Reading a Minibinder Interface, Swap by Swap

The surface this binder covers belongs to a bacterial protein of the UPF0175 family. It spans several helices and a connecting loop, where leucines and phenylalanines lie among charged side chains. The binder is a helical minibinder of 90 residues. Nothing here is measured in a lab: every structure is a computer prediction, and every outcome reflects how that prediction rates the interface.

Target sequence: MALSINIPADVETTLRLQFGASLENRAKEDLAAAWFSEGRISSRQAASLLGLSLFEAHAVLKQRGASLPMPISEVEADFASLRESRDS

Starting binder sequence: SSEERRRELERLLERGAWLLFSGEISLDPVIDVLEAIYEDARSGRISREDAIRLVEEILRDAEGWDRFPGGREYKARVKEVAREILRRLR

The predicted pose of the binder on its target:
Amino acid sequence: MALSINIPADVETTLRLQFGASLENRAKEDLAAAWFSEGRISSRQAASLLGLSLFEAHAVLKQRGASLPMPISEVEADFASLRESRDS
Amino acid sequence: SSEERRRELERLLERGAWLLFSGEISLDPVIDVLEAIYEDARSGRISREDAIRLVEEILRDAEGWDRFPGGREYKARVKEVAREILRRLR
Repeated sequence: MALSINIPADVETTLRLQFGASLENRAKEDLAAAWFSEGRISSRQAASLLGLSLFEAHAVLKQRGASLPMPISEVEADFASLRESRDS
Repeated sequence: SSEERRRELERLLERGAWLLFSGEISLDPVIDVLEAIYEDARSGRISREDAIRLVEEILRDAEGWDRFPGGREYKARVKEVAREILRRLR
């Protein structure tokens, strides 16, 4: 199933002048970034939406201004804990 | 459970990907996850088959990394570690 949206012609014309053939791709990038930042989709879902590998998706998300939906210190703690459990 | 641990490793990979592109953290989060996959398989926390699948998933993702700066070099490092792990598991 595919999501379709209608954009009024004057708005589409304005955006097409700015983005040309890249408009559709730019729209996907902006949606993925917004939804990832809000915690509504995962990194894997963002990658699927963009048709990219996981790491490529993260690069695009950062370029579009995405932020983690949690503190980066929480992610760092996850990896510290992972390393500690192995050394035990 | 084995399935719960597998899901935890997958979440760590997703979170670790963000660290790679932050630019402020010296980073082997993918290496950390690969090592965790291996140790978990050795200790029985995940099945050997699940461990192999996770490593192969990482290798498939890495095929797209040539497209970003430094990606070829990082891909080579990850492939070296991943392939050694696969040799030990198989």

The binder's first helix lies across the target from R44 and L54 to V75 and F79. Its second helix meets the target's F79, L82, R83 and R86, and its third sits near R44, L54, F55 and E56. Swaps always refer to binder residues. Each design is built on the best design so far and compared with it, beginning with the starting sequence.

What does A36L+R67Y do? A36, in the second helix, touches the target's L82 and hydrogen-bonds through its backbone to R86. R67, in the third, forms a salt bridge with the target's E56.

Result: The design ranks about the same and is not kept. L36 still meets L82, while Y67 finds no lasting partner. The lost polar links may matter little, or new contacts elsewhere may offset them.

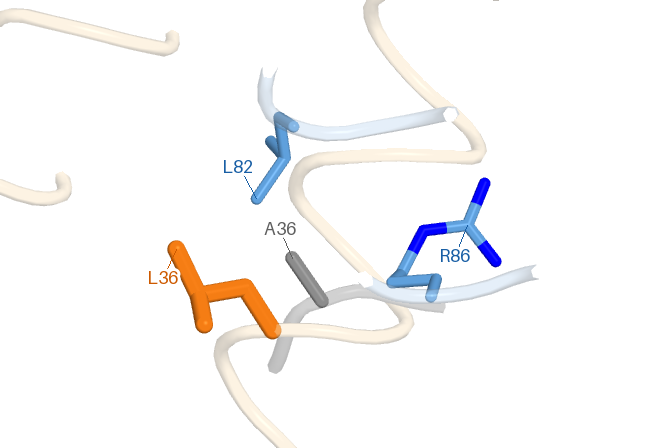
A36L beside the target's L82 and R86, with the old side chain gray, the new one orange and target residues blue, as in all the close-ups. Here and below, any dashes link polar atoms that lie close in one sampled model; some don't hold up in repeat predictions, and the text doesn't count them.

How does E14D+L20I fare? Both sit in the first helix. E14 lies against the target's S43, R44 and L54 and pairs its charge with R44, while L20 touches the target's F55.

Result: Predicted binding is essentially unchanged, and neither swap carries forward. The shorter D14 lets go of S43 and L54 but keeps the salt bridge, and I20 still reaches F55. Each swap preserves the old chemistry, which probably explains the tie.

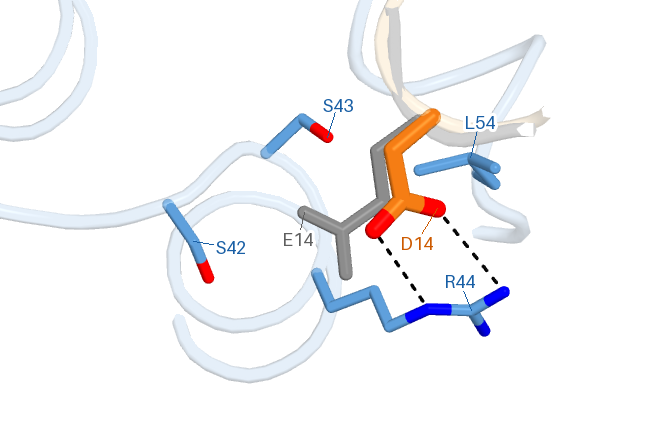
E14D with the target's S42, S43, R44 and L54.

What about E14I+E39H? This removes two acids: E14, which pairs with the target's R44, and E39, which rests against the target's R86 from the second helix.

Result: It scores level with the starting design, which stays in place. I14 touches L54, and H39 only grazes S85 and R86. Hydrophobic contact with L54 may make up for the missing salt bridge.

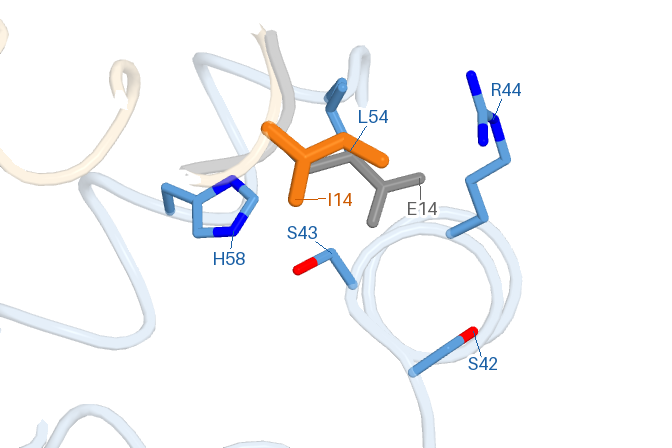
E14I with the target's S43, R44, L54 and H58.

How does the interface respond to L13F+E14K? In the first helix, L13 only brushes the target's R44 and L54. Its neighbor E14, the partner of R44, has its charge reversed.

Result: The pair is predicted to diminish binding and is dropped. The binder gets no reliable placement, so new contacts cannot be read. Repulsion between K14 and R44 is plausible, but so is crowding by F13.

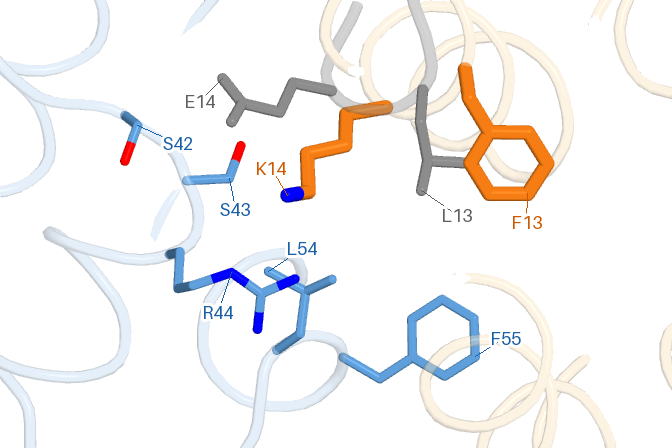
L13F+E14K with the target's S43, R44, L54 and F55.

Does I25V matter? I25 sits in the loop after the first helix and makes only faint contact with the target's E76.

Result: The ranking hardly moves, and I25 stays. V25 just skims I72 and E76, so the missing carbon probably had little to do.

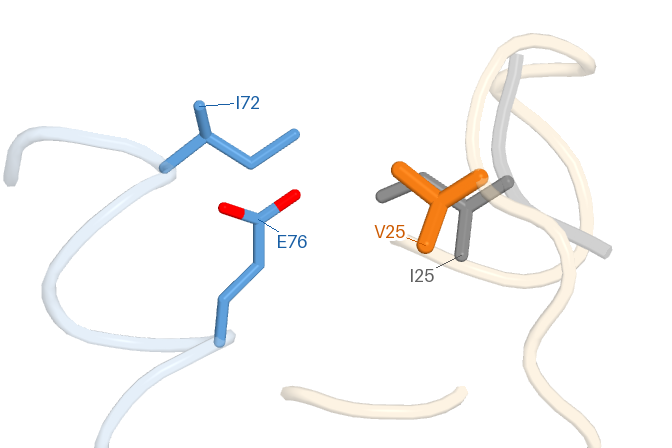
I25V with the target's I72 and E76.

What happens with F21E? Near the end of the first helix, F21 lays its ring against the target's F55, H58 and K62.

Result: This design is predicted to bind far better and becomes the best design so far. E21 keeps contact with F55 and adds a hydrogen bond to H58, while the binder's R15 and L19 newly reach the target's M70 and L68. Glutamate likely suits this partly polar spot because its carbon stem can lie against a ring while its tip accepts a hydrogen bond.

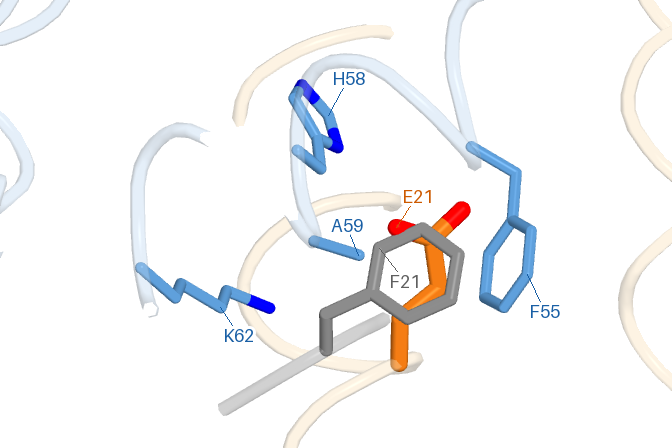
F21E with the target's F55, H58, A59 and K62.

With E21 in place, what does I25Y do? It puts an aromatic ring at the loop position where I25 lightly touches the target's E76.

Result: The design ranks worse and is set aside. Y25 gains contact with I72, but the binder's E21 loses its bond to H58, L19 leaves L68, and D61 loses a salt bridge with R44. The ring may make room for itself by shifting the binder.

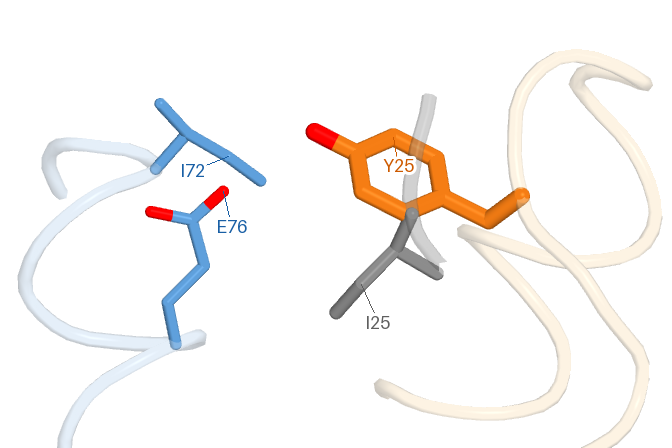
I25Y with the target's I72 and E76.

Where does S22E+E57W land? S22, at the end of the first helix, grazes the target's K62. E57, in the third helix, lies along the target's R44 and forms a salt bridge with it.

Result: It scores below the best design so far and is not kept. E22 pairs with K62, but W57 touches R44 without balancing its charge. The binder's E14 also loses its bridge to R44, and E21 its bond to H58. These losses may outweigh the gains, though neither swap can be singled out.

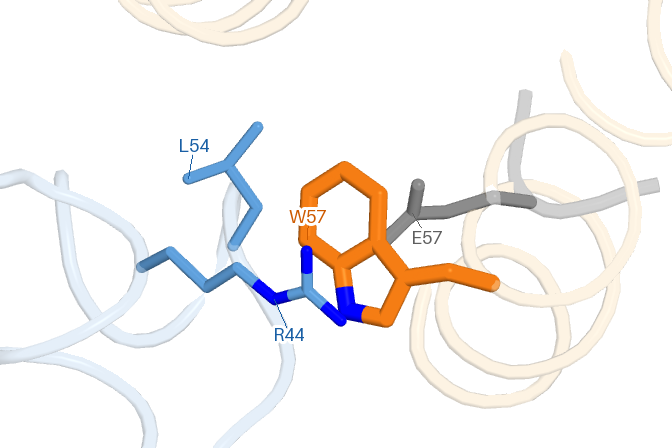
E57W with the target's R44 and L54.

What follows from E14R+W18F? E14 pairs with the target's R44. W18, one turn along the helix, nestles among the target's F36, H58, L61, K62, A66, S67 and L68, with a backbone hydrogen bond to K62.

Result: Predicted binding falls sharply, the pose becomes uncertain, and both swaps are discarded. A smaller ring could underfill the pocket, and R14 could repel R44. Either or both may be responsible.

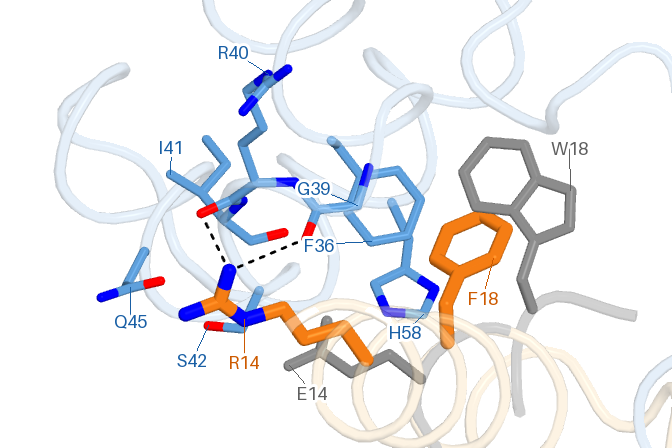
E14R+W18F with target residues including F36, R40, S42 and H58.

What comes of R7E+D28E? R7 is early in the first helix and D28 early in the second, and neither has a consistent contact with the target.

Result: The pair is predicted to boost binding, and joins E21 in the best design so far. The new glutamates have no consistent target partners either, so contacts do not explain the gain. A change in overall charge or helix stability is only a guess.

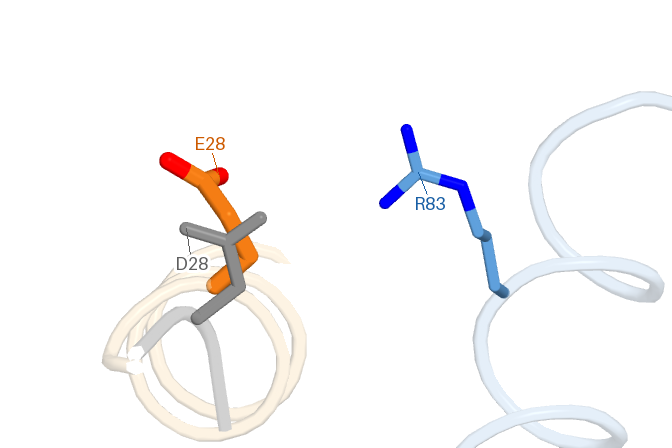
D28E with the target's R83.

How does P29L compare? P29, near the start of the second helix, rests against the target's F79.

Result: Leucine ranks worse, so proline remains. L29 still touches F79, and the contacts offer no clear reason for the drop. Proline's rigid ring may help shape the start of this helix.

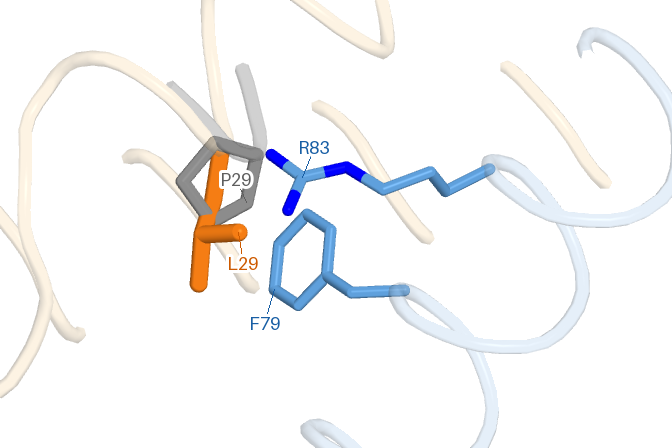
P29L with the target's F79 and R83.

What is the effect of W18R+D61E? W18 fills the pocket lined by the target's F36, H58, L61 and L68. In the third helix, D61 pairs with the target's R44 and touches L54.

Result: The design scores far below the best design so far, has no dependable pose, and is dropped. Putting a positive charge in a largely hydrophobic pocket beside K62 is the likelier cause, although the milder D61E is not tested alone.

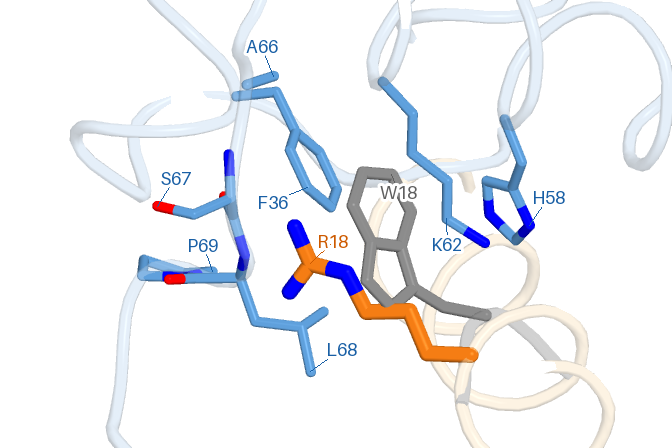
W18R, laid onto the earlier design's pose, with the target's F36, H58, K62 and L68.

What does D61N do by itself? It keeps the size of D61, which touches the target's L54, but removes the charge that pairs with R44.

Result: The two designs rank about equally, and D61 stays. N61 touches L54 and F55 and hydrogen-bonds to the backbone of F55. This salt bridge seems replaceable, at least when another polar contact takes over.

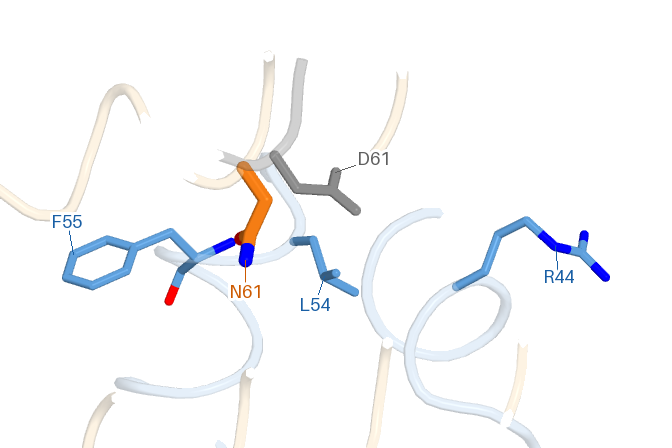
D61N with the target's R44, L54 and F55.

And E21N? This puts a shorter, neutral side chain where E21 touches the target's F55 and hydrogen-bonds to H58.

Result: The design is predicted to bind far worse, so E21 is retained. N21 bonds to K62 and loses both earlier contacts. Polarity alone appears insufficient here, and glutamate's reach, charge or both probably matter.

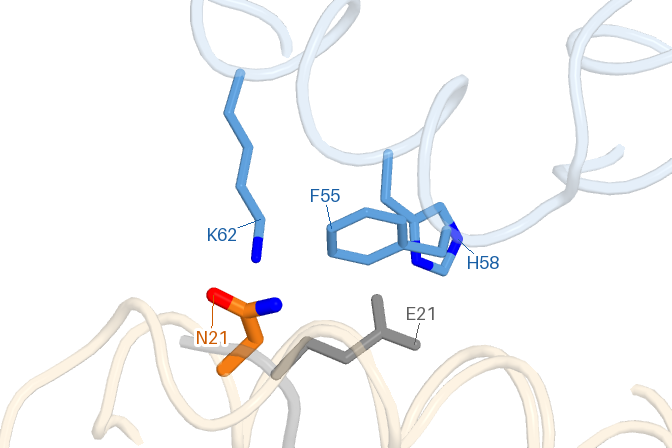
E21N with the target's F55, H58 and K62.

How does E14I+R67Q turn out? At this stage, E14 touches the target's S43 and pairs with R44, while R67 lies against the target's F55 and pairs with E56.

Result: It ranks worse and is not carried forward. I14 meets L54, F55 and H58, Q67 has no stable partner, and the binder's E21 loses F55 and H58. E14I was tolerated in a design that still had F21, so it may interfere with E21, but R67Q could also contribute.

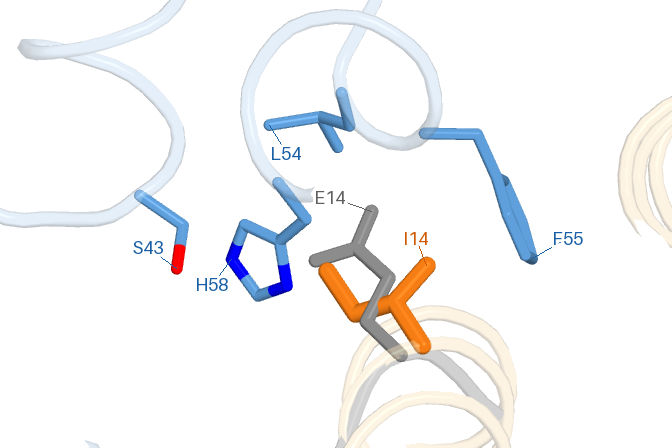
E14I with the target's S43, L54, F55 and H58, the old binder laid onto the new pose.

What does L19Y+A36E bring? L19, in the first helix, sits against the target's L68, I72 and V75, and A36 touches the target's L82.

Result: The score drops far below that of the best design so far, which stands. Y19 keeps those neighbors and hydrogen-bonds to the backbone of M70 and I72, while E36 keeps L82 and forms a salt bridge with R86. These added contacts do not explain the fall. Polar groups may be costly on such hydrophobic patches.

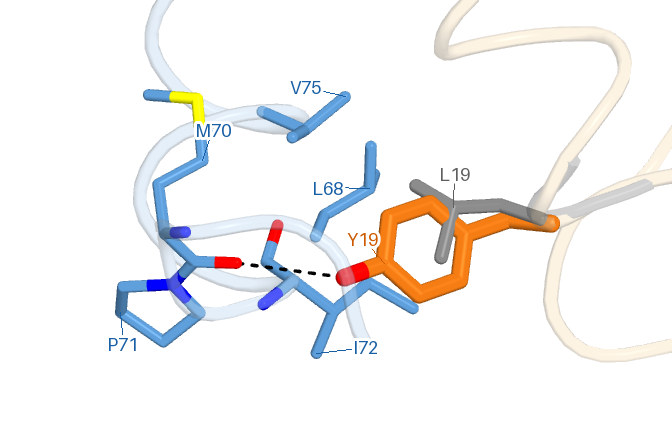
L19Y with the target's L68, M70, I72 and V75.

What happens with D61R? It places a long, positive side chain where D61 pairs with the target's R44 and touches L54.

Result: Arginine is predicted to diminish binding greatly and is not kept. R61 reaches F55 and H58, bonding to the histidine, but comes close to the like charge of K62. The binder's E14 loses R44, and E21 loses F55. Since neutral asparagine was tolerated, added bulk and positive charge are likelier culprits than the missing acid.

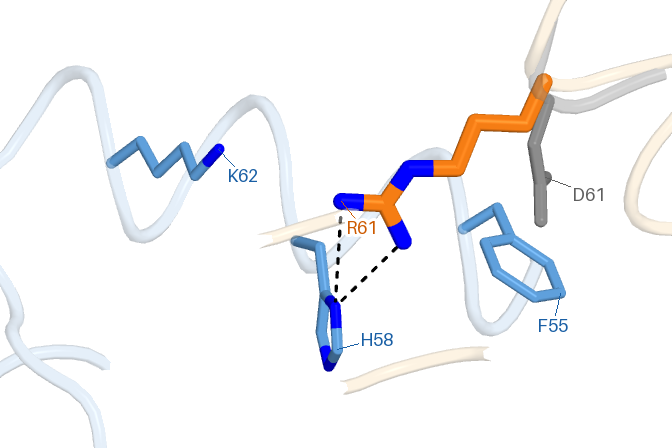
D61R with the target's F55, H58 and K62, the old binder laid onto the new pose.

How does S22Y do? It places a large ring where the small S22 only skims the target's K62.

Result: The design ranks far worse, and serine stays. Y22 touches L68, but the binder's L19 loses that same residue, and E21 loses F55 and H58. The ring seems to gain its contact at its neighbors' expense.

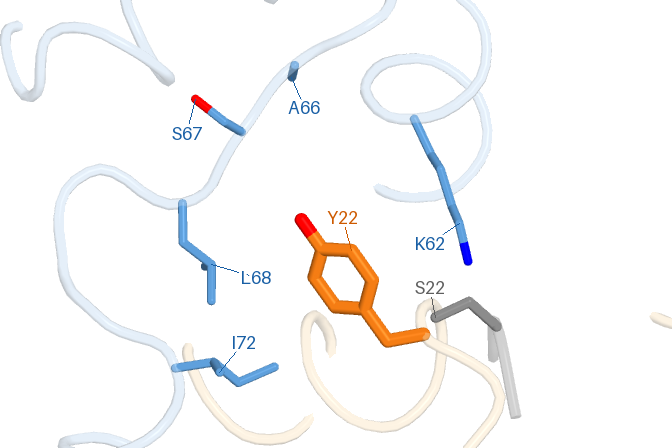
S22Y with the target's K62, A66, L68 and I72.

What about I25L? In the best design so far, this loop isoleucine lightly brushes the target's I72, E76 and F79.

Result: Predicted binding is about the same, so I25 remains. L25 makes firmer contact with F79 without a clear benefit. The position seems to accept similar aliphatic side chains more readily than tyrosine.

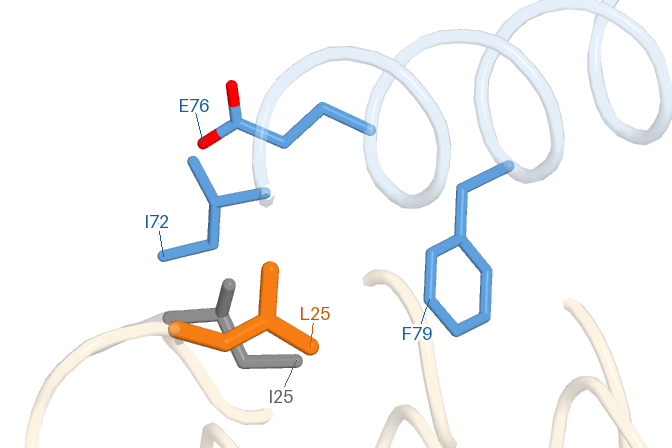
I25L with the target's I72, E76 and F79.

The best design overall carries R7E+F21E+D28E. It ranks far better than the starting design, and its interface is predicted with confidence.

Final binder sequence: SSEERREELERLLERGAWLLESGEISLEPVIDVLEAIYEDARSGRISREDAIRLVEEILRDAEGWDRFPGGREYKARVKEVAREILRRLR

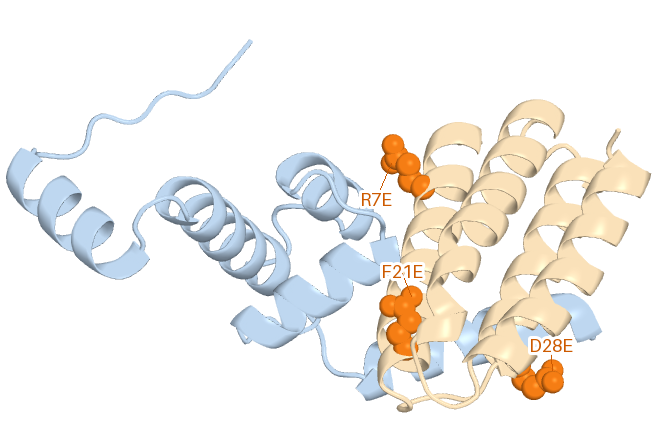
The final complex, with the target pale blue, the binder pale orange and the side chains that differ from the start as orange spheres.

For this target, the predictions favor a first helix with glutamate at binder position 21, touching the target's F55 and bonding to H58. This is the best-supported choice, since both phenylalanine and asparagine rank far worse. They also favor keeping W18 in the pocket around the target's F36, L61 and L68, and L19 against L68, I72 and V75, although these two were changed only alongside other swaps. In the second helix, P29, V33 and A36 cover the target's F79 and L82 with compact hydrophobic side chains.

Around that core, the final model matches charges. The binder's E10, E14, E57 and D61 pair with the target's R44, D32 and E35 meet the R83 and R86 patch, and R67 pairs with E56. Some of these bridges appear replaceable, and the favored E7 and E28 help as a pair without steady contact. The predictions argue against positive charge at binder position 61 and, less certainly, at 14 and 18. They also disfavor tyrosine at 22 or 25 and leucine at 29. Above all, they favor preserving the contacts of E21, which many of the lower-ranked designs disturb while adding contacts elsewhere.